Target, a PIN domain-containing protein from Hyphomicrobiales: MSELRKVASDKADPNVVVWNETADPAETFISSVVLHELEIGVRLVEHNDTAAGKVLRKWLENTVLTAFSGRILPLDEAAAVQAAKWHVPNPKPINDAYIAATAFTRRMTLVTRNIRDFEGMGIALVNPWDPPA

Starting minibinder: MGKKKKITEEDLEKQRKRAEEVYAKQFDESLSGPQRIEAQLEALYLQGIVEFLEEYLGEIMDSEKIFKSRQKLADNMEILVPQ

Co-folded model of the target and the binder:
């Protein structure tokens, strides 16, 4: 039973139906910017609560980084340029834009609980905790 | 004062069993692709919970605060999947 499930709804998205049949956990990636955000989060906990931080550090290094070894994508030139295109004239949160640009330029689906943060960027979005009807 | 309680062997074994069950879902071909990826992410979170309970077994802690900060990190992980 998941007590912390976040709910976001995009009803009847045809791309989600096709993706449901082919997605493979062994072929999942994260952006180096996601790693950057995790590192910031771990460092904040380490600063505020040494005991919690020690365990969270071990989790990041031994569990998360191991799970995505060889599947952490760099922020490259194409993604940097694409992120800039979205930022002007209306600035976007930088890290979200970099992550979205990596998905966009590499033709990948972006899996997130925060669908609304990425809408309108022309990328395929899936929230696996809130599948289509 | 926070809501501190002793971390018990019962707490740990309950989370270990849950983590093992969720981890196995990644490989369950009767589940959809999104369901298997949800299991992958939940297994990462649960592994973190198990590691915390193992480290501080028998100690009196505000575990809810620590679970919440770990959940926040896991909830905000974006995953990229080839089309």
């Amino acid at each position: 039973m998941s007590e912390l499930r976040k709910v976001a709804s995009d009803k009847a998205d045809p791309n989600v139906v096709v993706w449901n049949e082919t997605a493979d956990p062994a072929e999942t990636f994260i952006s180096s910017v996601v790693l950057h955000e995790l590192e910031i989060g771990v460092r904040l906990v380490e600063h505020n609560d040494t005991a919690a931080g020690k365990v969270l550090r071990k989790w990041l290094e031994n569990t998360v980084l191991t799970a995505f070894s060889g599947r952490i994508l760099p922020l490259d030139e194409a993604a940097a340029v694409q992120a800039a295109k979205w930022h002007v004239p209306n600035p976007k949160p930088i890290n979200d834009a970099y992550i979205a640009a990596t998905a966009f330029t590499r033709r990948m689906t972006l899996v997130t609980r925060n669908i609304r943060d990425f809408e309108g960027m022309g990328i395929a979005l899936v929230n696996p905790w809130d599948p289509p009807a | 004062m926070g809501k501190k309680k002793k971390i018990t062997e019962e707490d740990l074994e309950k989370q270990r069993k849950r983590a093992e069950e969720v981890y196995a879902k990644q490989f369950d071909e009767s589940l959809s692709g999104p369901q298997r990826i949800e299991a992958q992410l939940e297994a990462l979170y649960l592994q973190g919970i198990v590691e915390f309970l193992e480290e501080y077994l028998g100690e009196i802690m505000d575990s809810e605060k620590i679970f919440k900060s770990r959940q926040k990190l896991a909830d905000n992980m974006e995953i990229l999947v080839p089309q």

Every structure and outcome here reflects a computed view of the interface, not a lab measurement.

The predicted effect of R36D with L73M is that binding gets far weaker. In the starting design, Arg36 in helix 2 hydrogen-bonds to the backbone of target Ala23 and rests on Pro25, while binder Leu73 in helix 3 lies against target Gly41 and Leu56. The mutant cannot be placed reliably on the target, so the damage could come from the charge reversal, the more flexible methionine, or both. The starting design remains the template, the best design so far on which each mutant is built.

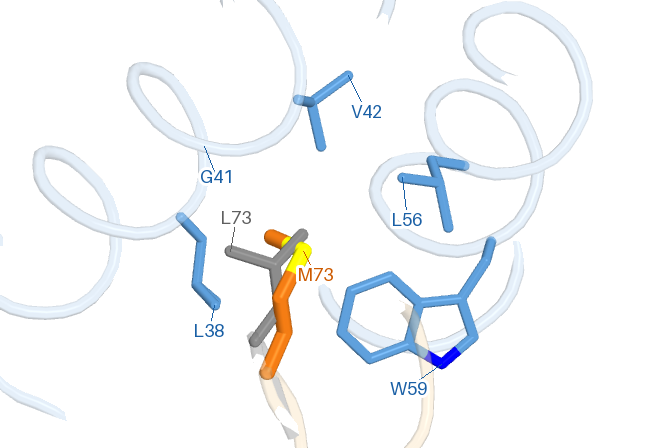
L73M near target Leu38, Gly41, Leu56 and Trp59, with the old side chain gray, the new one orange and target residues blue. Dashes in these pictures mark polar contacts in a single prediction; the text goes by what most predictions agree on, which may be fewer bonds.

The Q26I and L44S mutant is expected to bind far less avidly than the template. Binder Gln26 in helix 1 only grazes target Pro25, whereas Leu44 in binder helix 2 packs against target Thr63 and Phe68. Putting a small polar serine on that largely nonpolar patch is the more plausible cause, but no dependable pose emerges to confirm it. Both mutations are dropped.

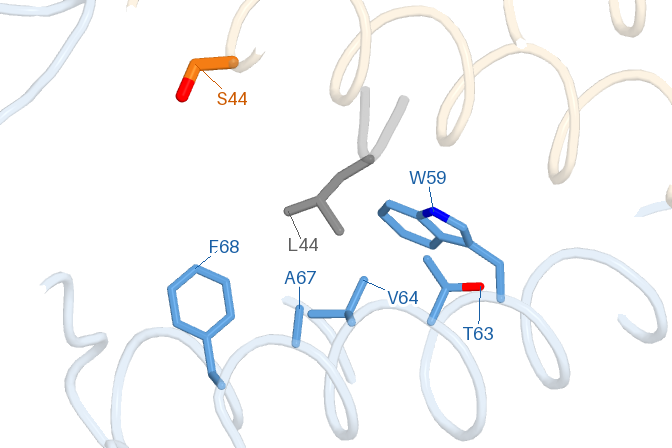
L44S, with the mutant laid onto the template's pose, near target Trp59, Thr63 and Phe68.

Here the binder carries Y56Q and L80S, and is predicted to underperform the template. Tyr56 in binder helix 2 covers target Ala51 and Val55 and hydrogen-bonds to the Ala51 backbone; glutamine holds no lasting contact. In the binder's C-terminal strand, Ser80 keeps the backbone hydrogen bond to target Phe29 but gives up leucine's packing against Thr102, Ala103 and Leu110. Both sites lose nonpolar contact, either could explain the decline, and neither change is kept.

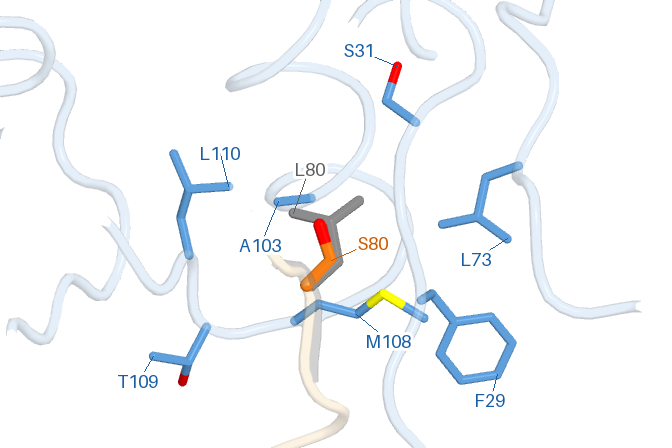
L80S among target Phe29, Ala103, Met108 and Leu110.

Once L44A and I66W are in place, the binder is expected to hold the target more loosely. Trp66 in binder helix 3 reaches beyond target Ala52 to Val55 and Leu56. However, binder Ala44 only brushes target Trp59 and Thr63, and its helix neighbours Gln40 and Gln47 also lose contacts. The loosening of helix 2 seems to outweigh anything the tryptophan adds, and the template stands.

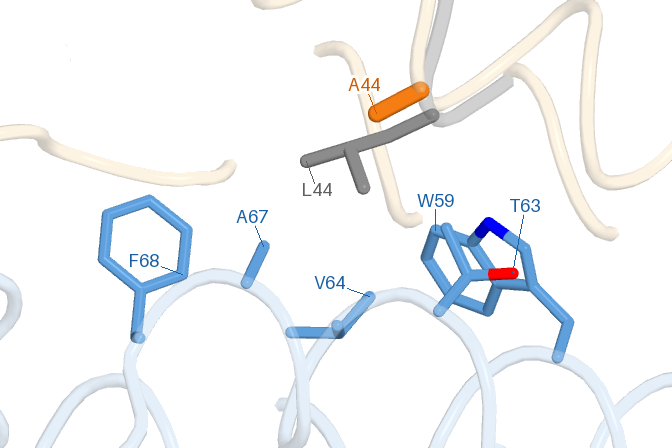
L44A facing target Trp59, Thr63, Val64 and Phe68.

The computed effect of E78G with L80F is that binding gets much weaker. Binder Glu78, in the loop before the C-terminal strand, lies against target Ile99, Leu110 and Phe118 and hydrogen-bonds to Thr112. Glycine removes that side chain and frees the backbone, while phenylalanine adds bulk at binder position 80. With no trustworthy pose, this mutant alone cannot separate the two effects, and it is discarded.

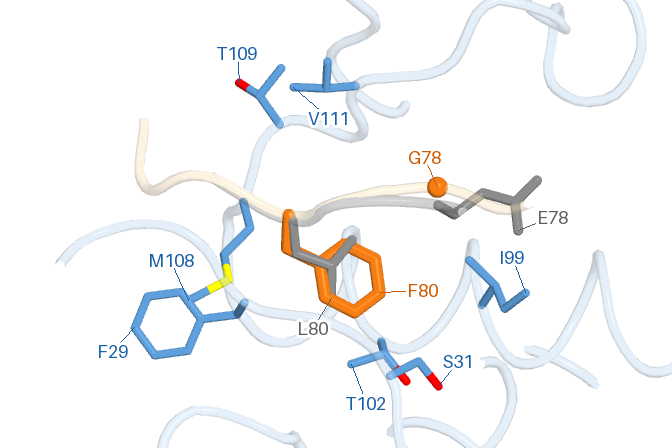
L80F and E78G with target Phe29, Ile99, Thr102 and Met108.

The E51M and I60E mutant is predicted to bind more avidly than the template. Glu51 in binder helix 2 hydrogen-bonds to target Thr63; methionine instead lies against target Lys58 and Trp59, where a flexible nonpolar chain suits the lysine's carbon stem and the indole ring. Binder position 60 has no steady contact before or after, so Met51 is the likelier contributor, though it is not tested alone. Both mutations enter the template.

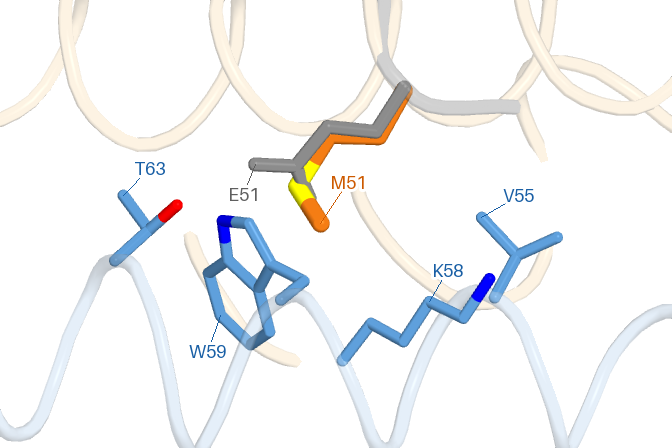
E51M beside target Lys58, Trp59 and Thr63.

Carrying P34T, the binder is predicted to match the template. Pro34, near the start of binder helix 2, touches target Trp19, Asn20 and Pro128. Threonine keeps the Pro128 contact, loses Trp19 and hydrogen-bonds to Asn20 through both backbone and side chain. This looks like an even trade of packing for polar bonds, and proline stays.

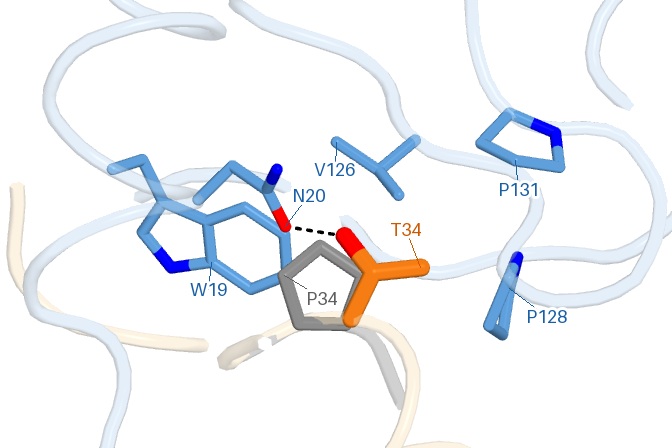
P34T near target Trp19, Asn20 and Pro128.

With Q40F and L44G introduced, the modelled binder holds the target more loosely. Gln40 in binder helix 2 hydrogen-bonds to target Thr28 and the Pro25 backbone; phenylalanine can do neither and lies against target Thr63 and Ala67. Binder Gly44 hardly reaches the target, and contacts rearrange along the helix, with binder Leu41 leaving target Trp129. The helix appears to shift when both anchors go, and glycine may also destabilize it. Neither mutation is retained.

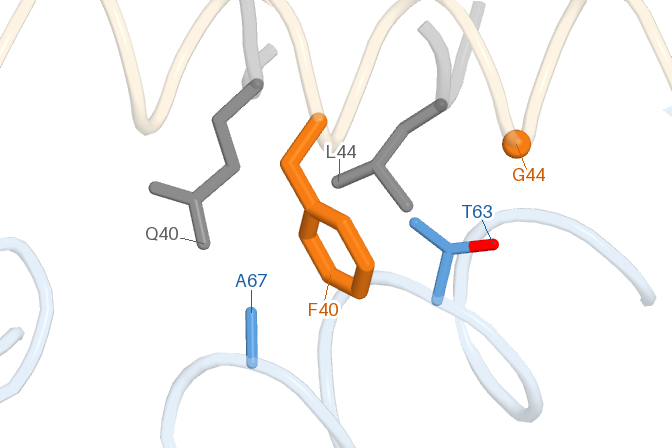
Q40F and L44G, with the old binder laid onto the new pose, beside target Thr63 and Ala67.

The expected effect of S32Y with L80F is that binding gets neither stronger nor weaker. Tyr32, in a binder loop, gains a contact with target Asn20 that serine lacks. Binder Phe80 keeps all of leucine's partners and adds target Ile30, Ser31, Leu73 and Ile99, while binder Gln40 and Leu44 each lose some packing. The template is unchanged. Since phenylalanine fits here, E78G becomes the main suspect in the earlier pairing with L80F.

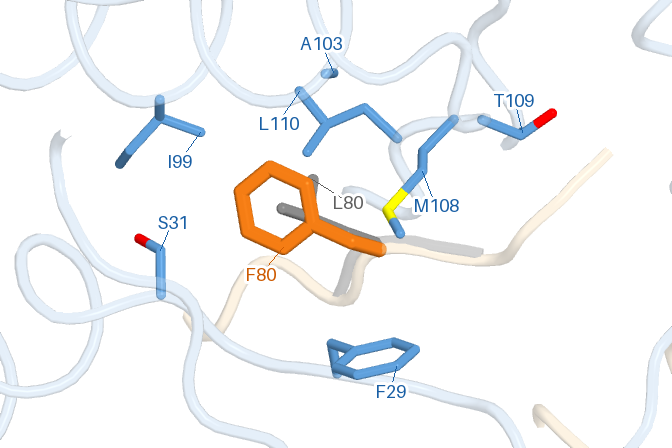
L80F among target Phe29, Ser31, Ile99 and Leu110.

The R70Y mutant is expected to bind more avidly than the template. Arg70 in binder helix 3 touches only target Leu56. Tyrosine packs against both Val55 and Leu56 and hydrogen-bonds to the target backbone at Ala52 and Leu56. An aromatic ring probably suits this nonpolar helix face better than a positive charge, even though binder Leu44 and Leu73 shed some contacts. R70Y joins the template.

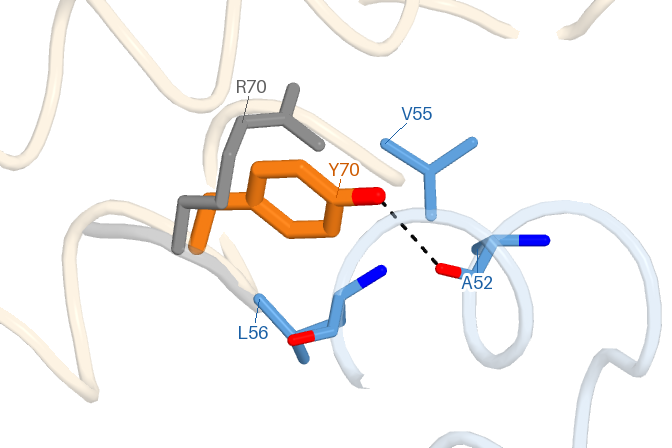
R70Y against target Ala52, Val55 and Leu56.

Here the binder carries A74V, and is predicted to outperform the template. Ala74 in binder helix 3 makes no persistent contact, but valine's two extra methyl groups reach target Trp59. Contacts also shift elsewhere, including the loss of the hydrogen bonds from binder Tyr70 to target Ala52 and from binder Glu78 to target Thr112. Better burial of the tryptophan is the simplest reading, and A74V is carried forward.

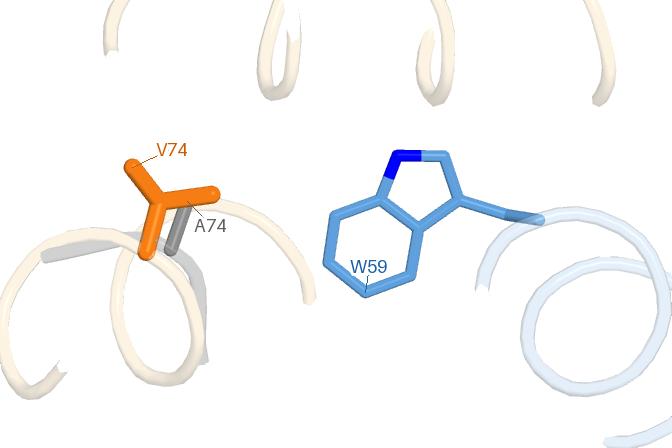
A74V next to target Trp59.

Once P34A and E38Y are made, the binder is expected to bind as before. In binder helix 2, Ala34 still touches target Trp19 but loses Pro131. Binder Tyr38 lies against target Pro128 and Trp129 as glutamate does, without the hydrogen bond to Trp129. These lost contacts seem to matter little, and the template stays as it is.

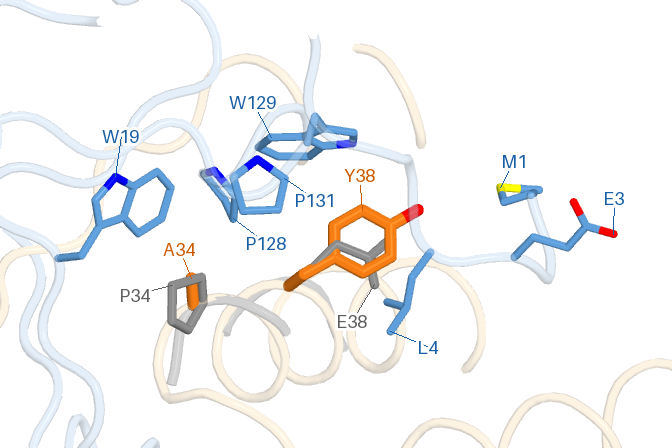
P34A and E38Y near target Trp19, Pro128, Trp129 and Pro131.

E38D is predicted to leave binding neither stronger nor weaker. The shorter acid keeps the hydrogen bond to target Trp129 and gains a salt bridge with target Arg113, but neither it nor binder Leu41 now packs against Trp129. The new charge pair may just offset the lost packing. Glu38 stays in the template.

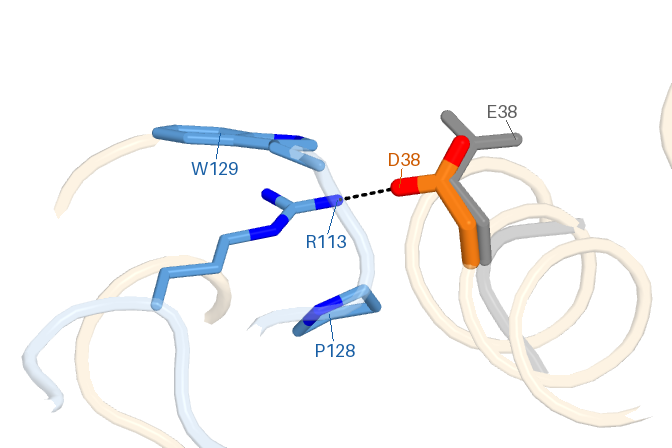
E38D with target Arg113, Pro128 and Trp129.

The E42A mutant is expected to bind about as well as the template. Glu42 in binder helix 2 both touches and hydrogen-bonds to target Trp129, and alanine does neither. The bond may earn little because glutamate can bond just as well to water. The mutation is not taken up.

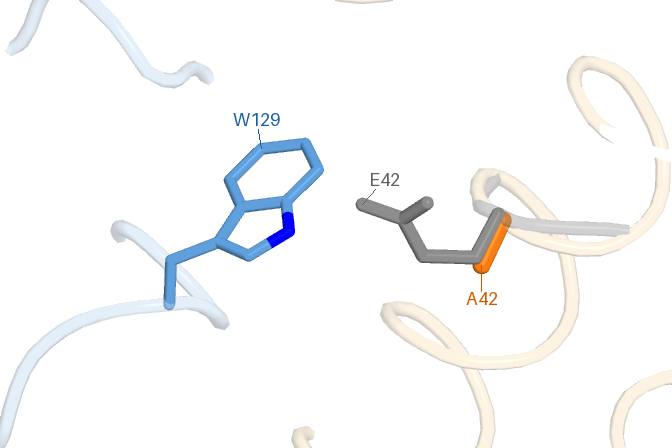
E42A beside target Trp129.

With G33Q, the binder is predicted to equal the template. Gly33, at the start of binder helix 2, makes a backbone hydrogen bond with target Glu21, while glutamine finds no stable partner. Nearby packing is redistributed: binder Pro34 leaves target Trp19, and binder Ile37 gains target Thr28 and Val111. This end of the helix appears adaptable, and glycine is retained.

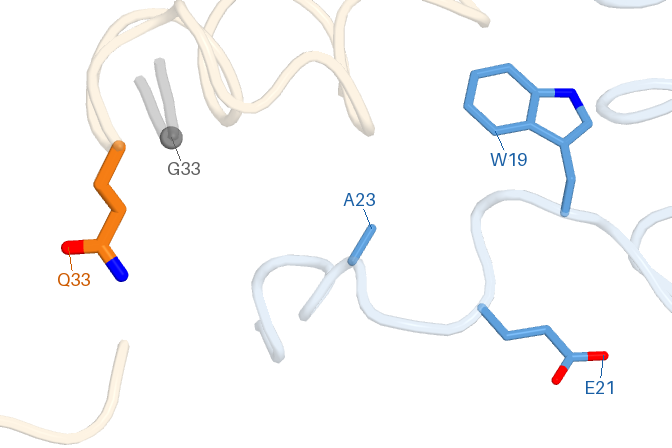
G33Q near target Trp19, Glu21 and Ala23.

Once E38Y is made on its own, the binder is expected to hold the target as before. Tyrosine again covers target Pro128 and Trp129 without the hydrogen bond. Glutamate, aspartate and tyrosine all fare alike, which suggests that binder position 38 needs no particular charge or size. The template is unchanged.

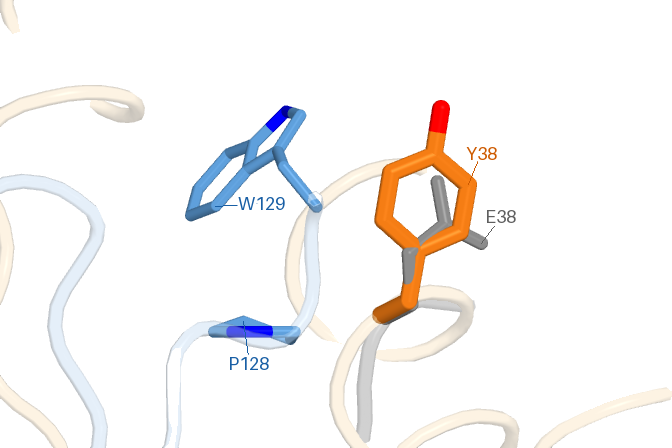
E38Y against target Pro128 and Trp129.

The predicted effect of G48W with V81Q is that binding gets weaker. Gly48 in binder helix 2 only skims target Trp59, and tryptophan packs against both Leu56 and Trp59. In the binder's strand, Gln81 keeps the backbone bond to target Thr109 but trades valine's contact with Trp19 for Ala23. Binder Asp75 also loses its salt bridge to target Arg113. Crowding at position 48 or lost nonpolar packing at 81 could be responsible, and both mutations are dropped.

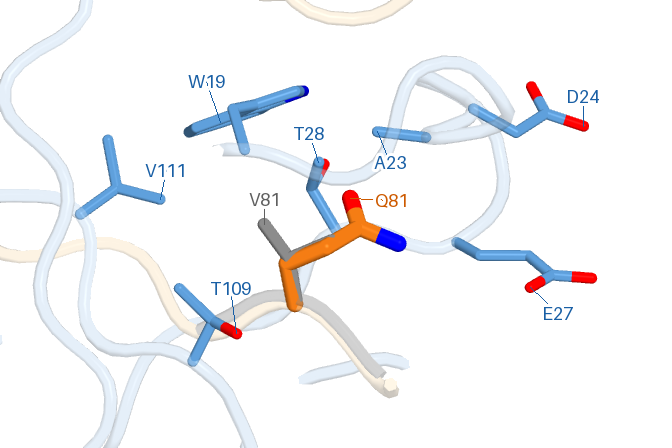
V81Q among target Trp19, Ala23, Thr109 and Val111.

The P34A and E78D mutant is expected to bind about as avidly as the template. Binder Ala34 loses target Pro131 but gains a backbone hydrogen bond to Asn20. Binder Asp78 gives up target Ile99 and Leu110, keeps Phe118 and hydrogen-bonds to Thr112; like glutamate, it sits close to the negative charges of target Glu37 and Asp96. A shorter side chain seems sufficient here, and the template is kept.

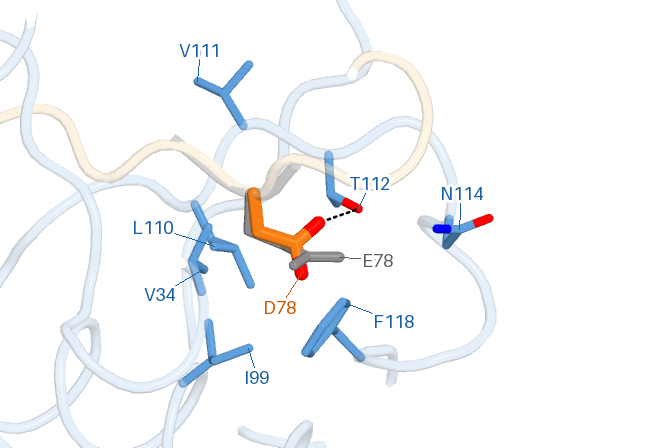
E78D near target Ile99, Leu110, Thr112 and Phe118.

The best design carries E51M, I60E, R70Y and A74V. Its interface is modelled with confidence, and it is predicted to bind far better than the starting design.

Final sequence: MGKKKKITEEDLEKQRKRAEEVYAKQFDESLSGPQRIEAQLEALYLQGIVMFLEEYLGEEMDSEKIFKSYQKLVDNMEILVPQ

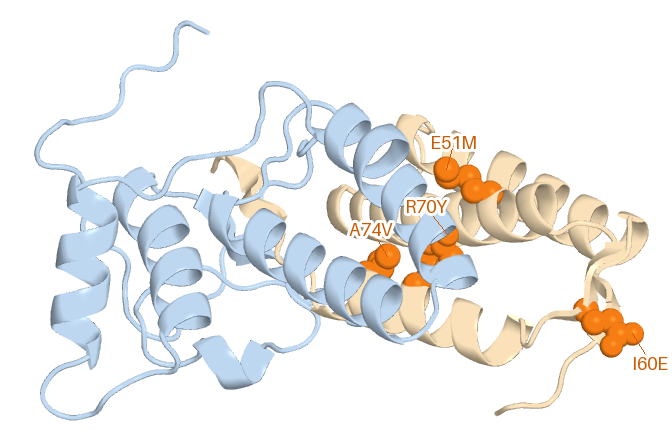
The whole final complex, with the target pale blue, the binder pale orange and the side chains that differ from the start as orange spheres.

The predictions favor a binder that covers the target helix around Val55, Leu56 and Trp59 with nonpolar side chains. Tyrosine at binder position 70 and valine at 74 each help as single mutations, and methionine at 51 probably helps, although it arrives together with Glu60. They also favor keeping leucine at 44, a hydrogen-bonding glutamine at 40 and tyrosine at 56, with the caution that this evidence comes from paired mutations. The binder's C-terminal strand pairs its backbone with target Phe29, Thr109 and Val111, and appears to want a large hydrophobic residue at 80, either leucine or phenylalanine, preceded by glutamate or aspartate at 78.

The changes to avoid, on these predictions, are small residues at binder position 44, glycine at 78 and the pairs R36D with L73M, Y56Q with L80S, and G48W with V81Q. Binder positions 33, 34, 38 and 42 accept the substitutions tried with no predicted gain or loss in binding.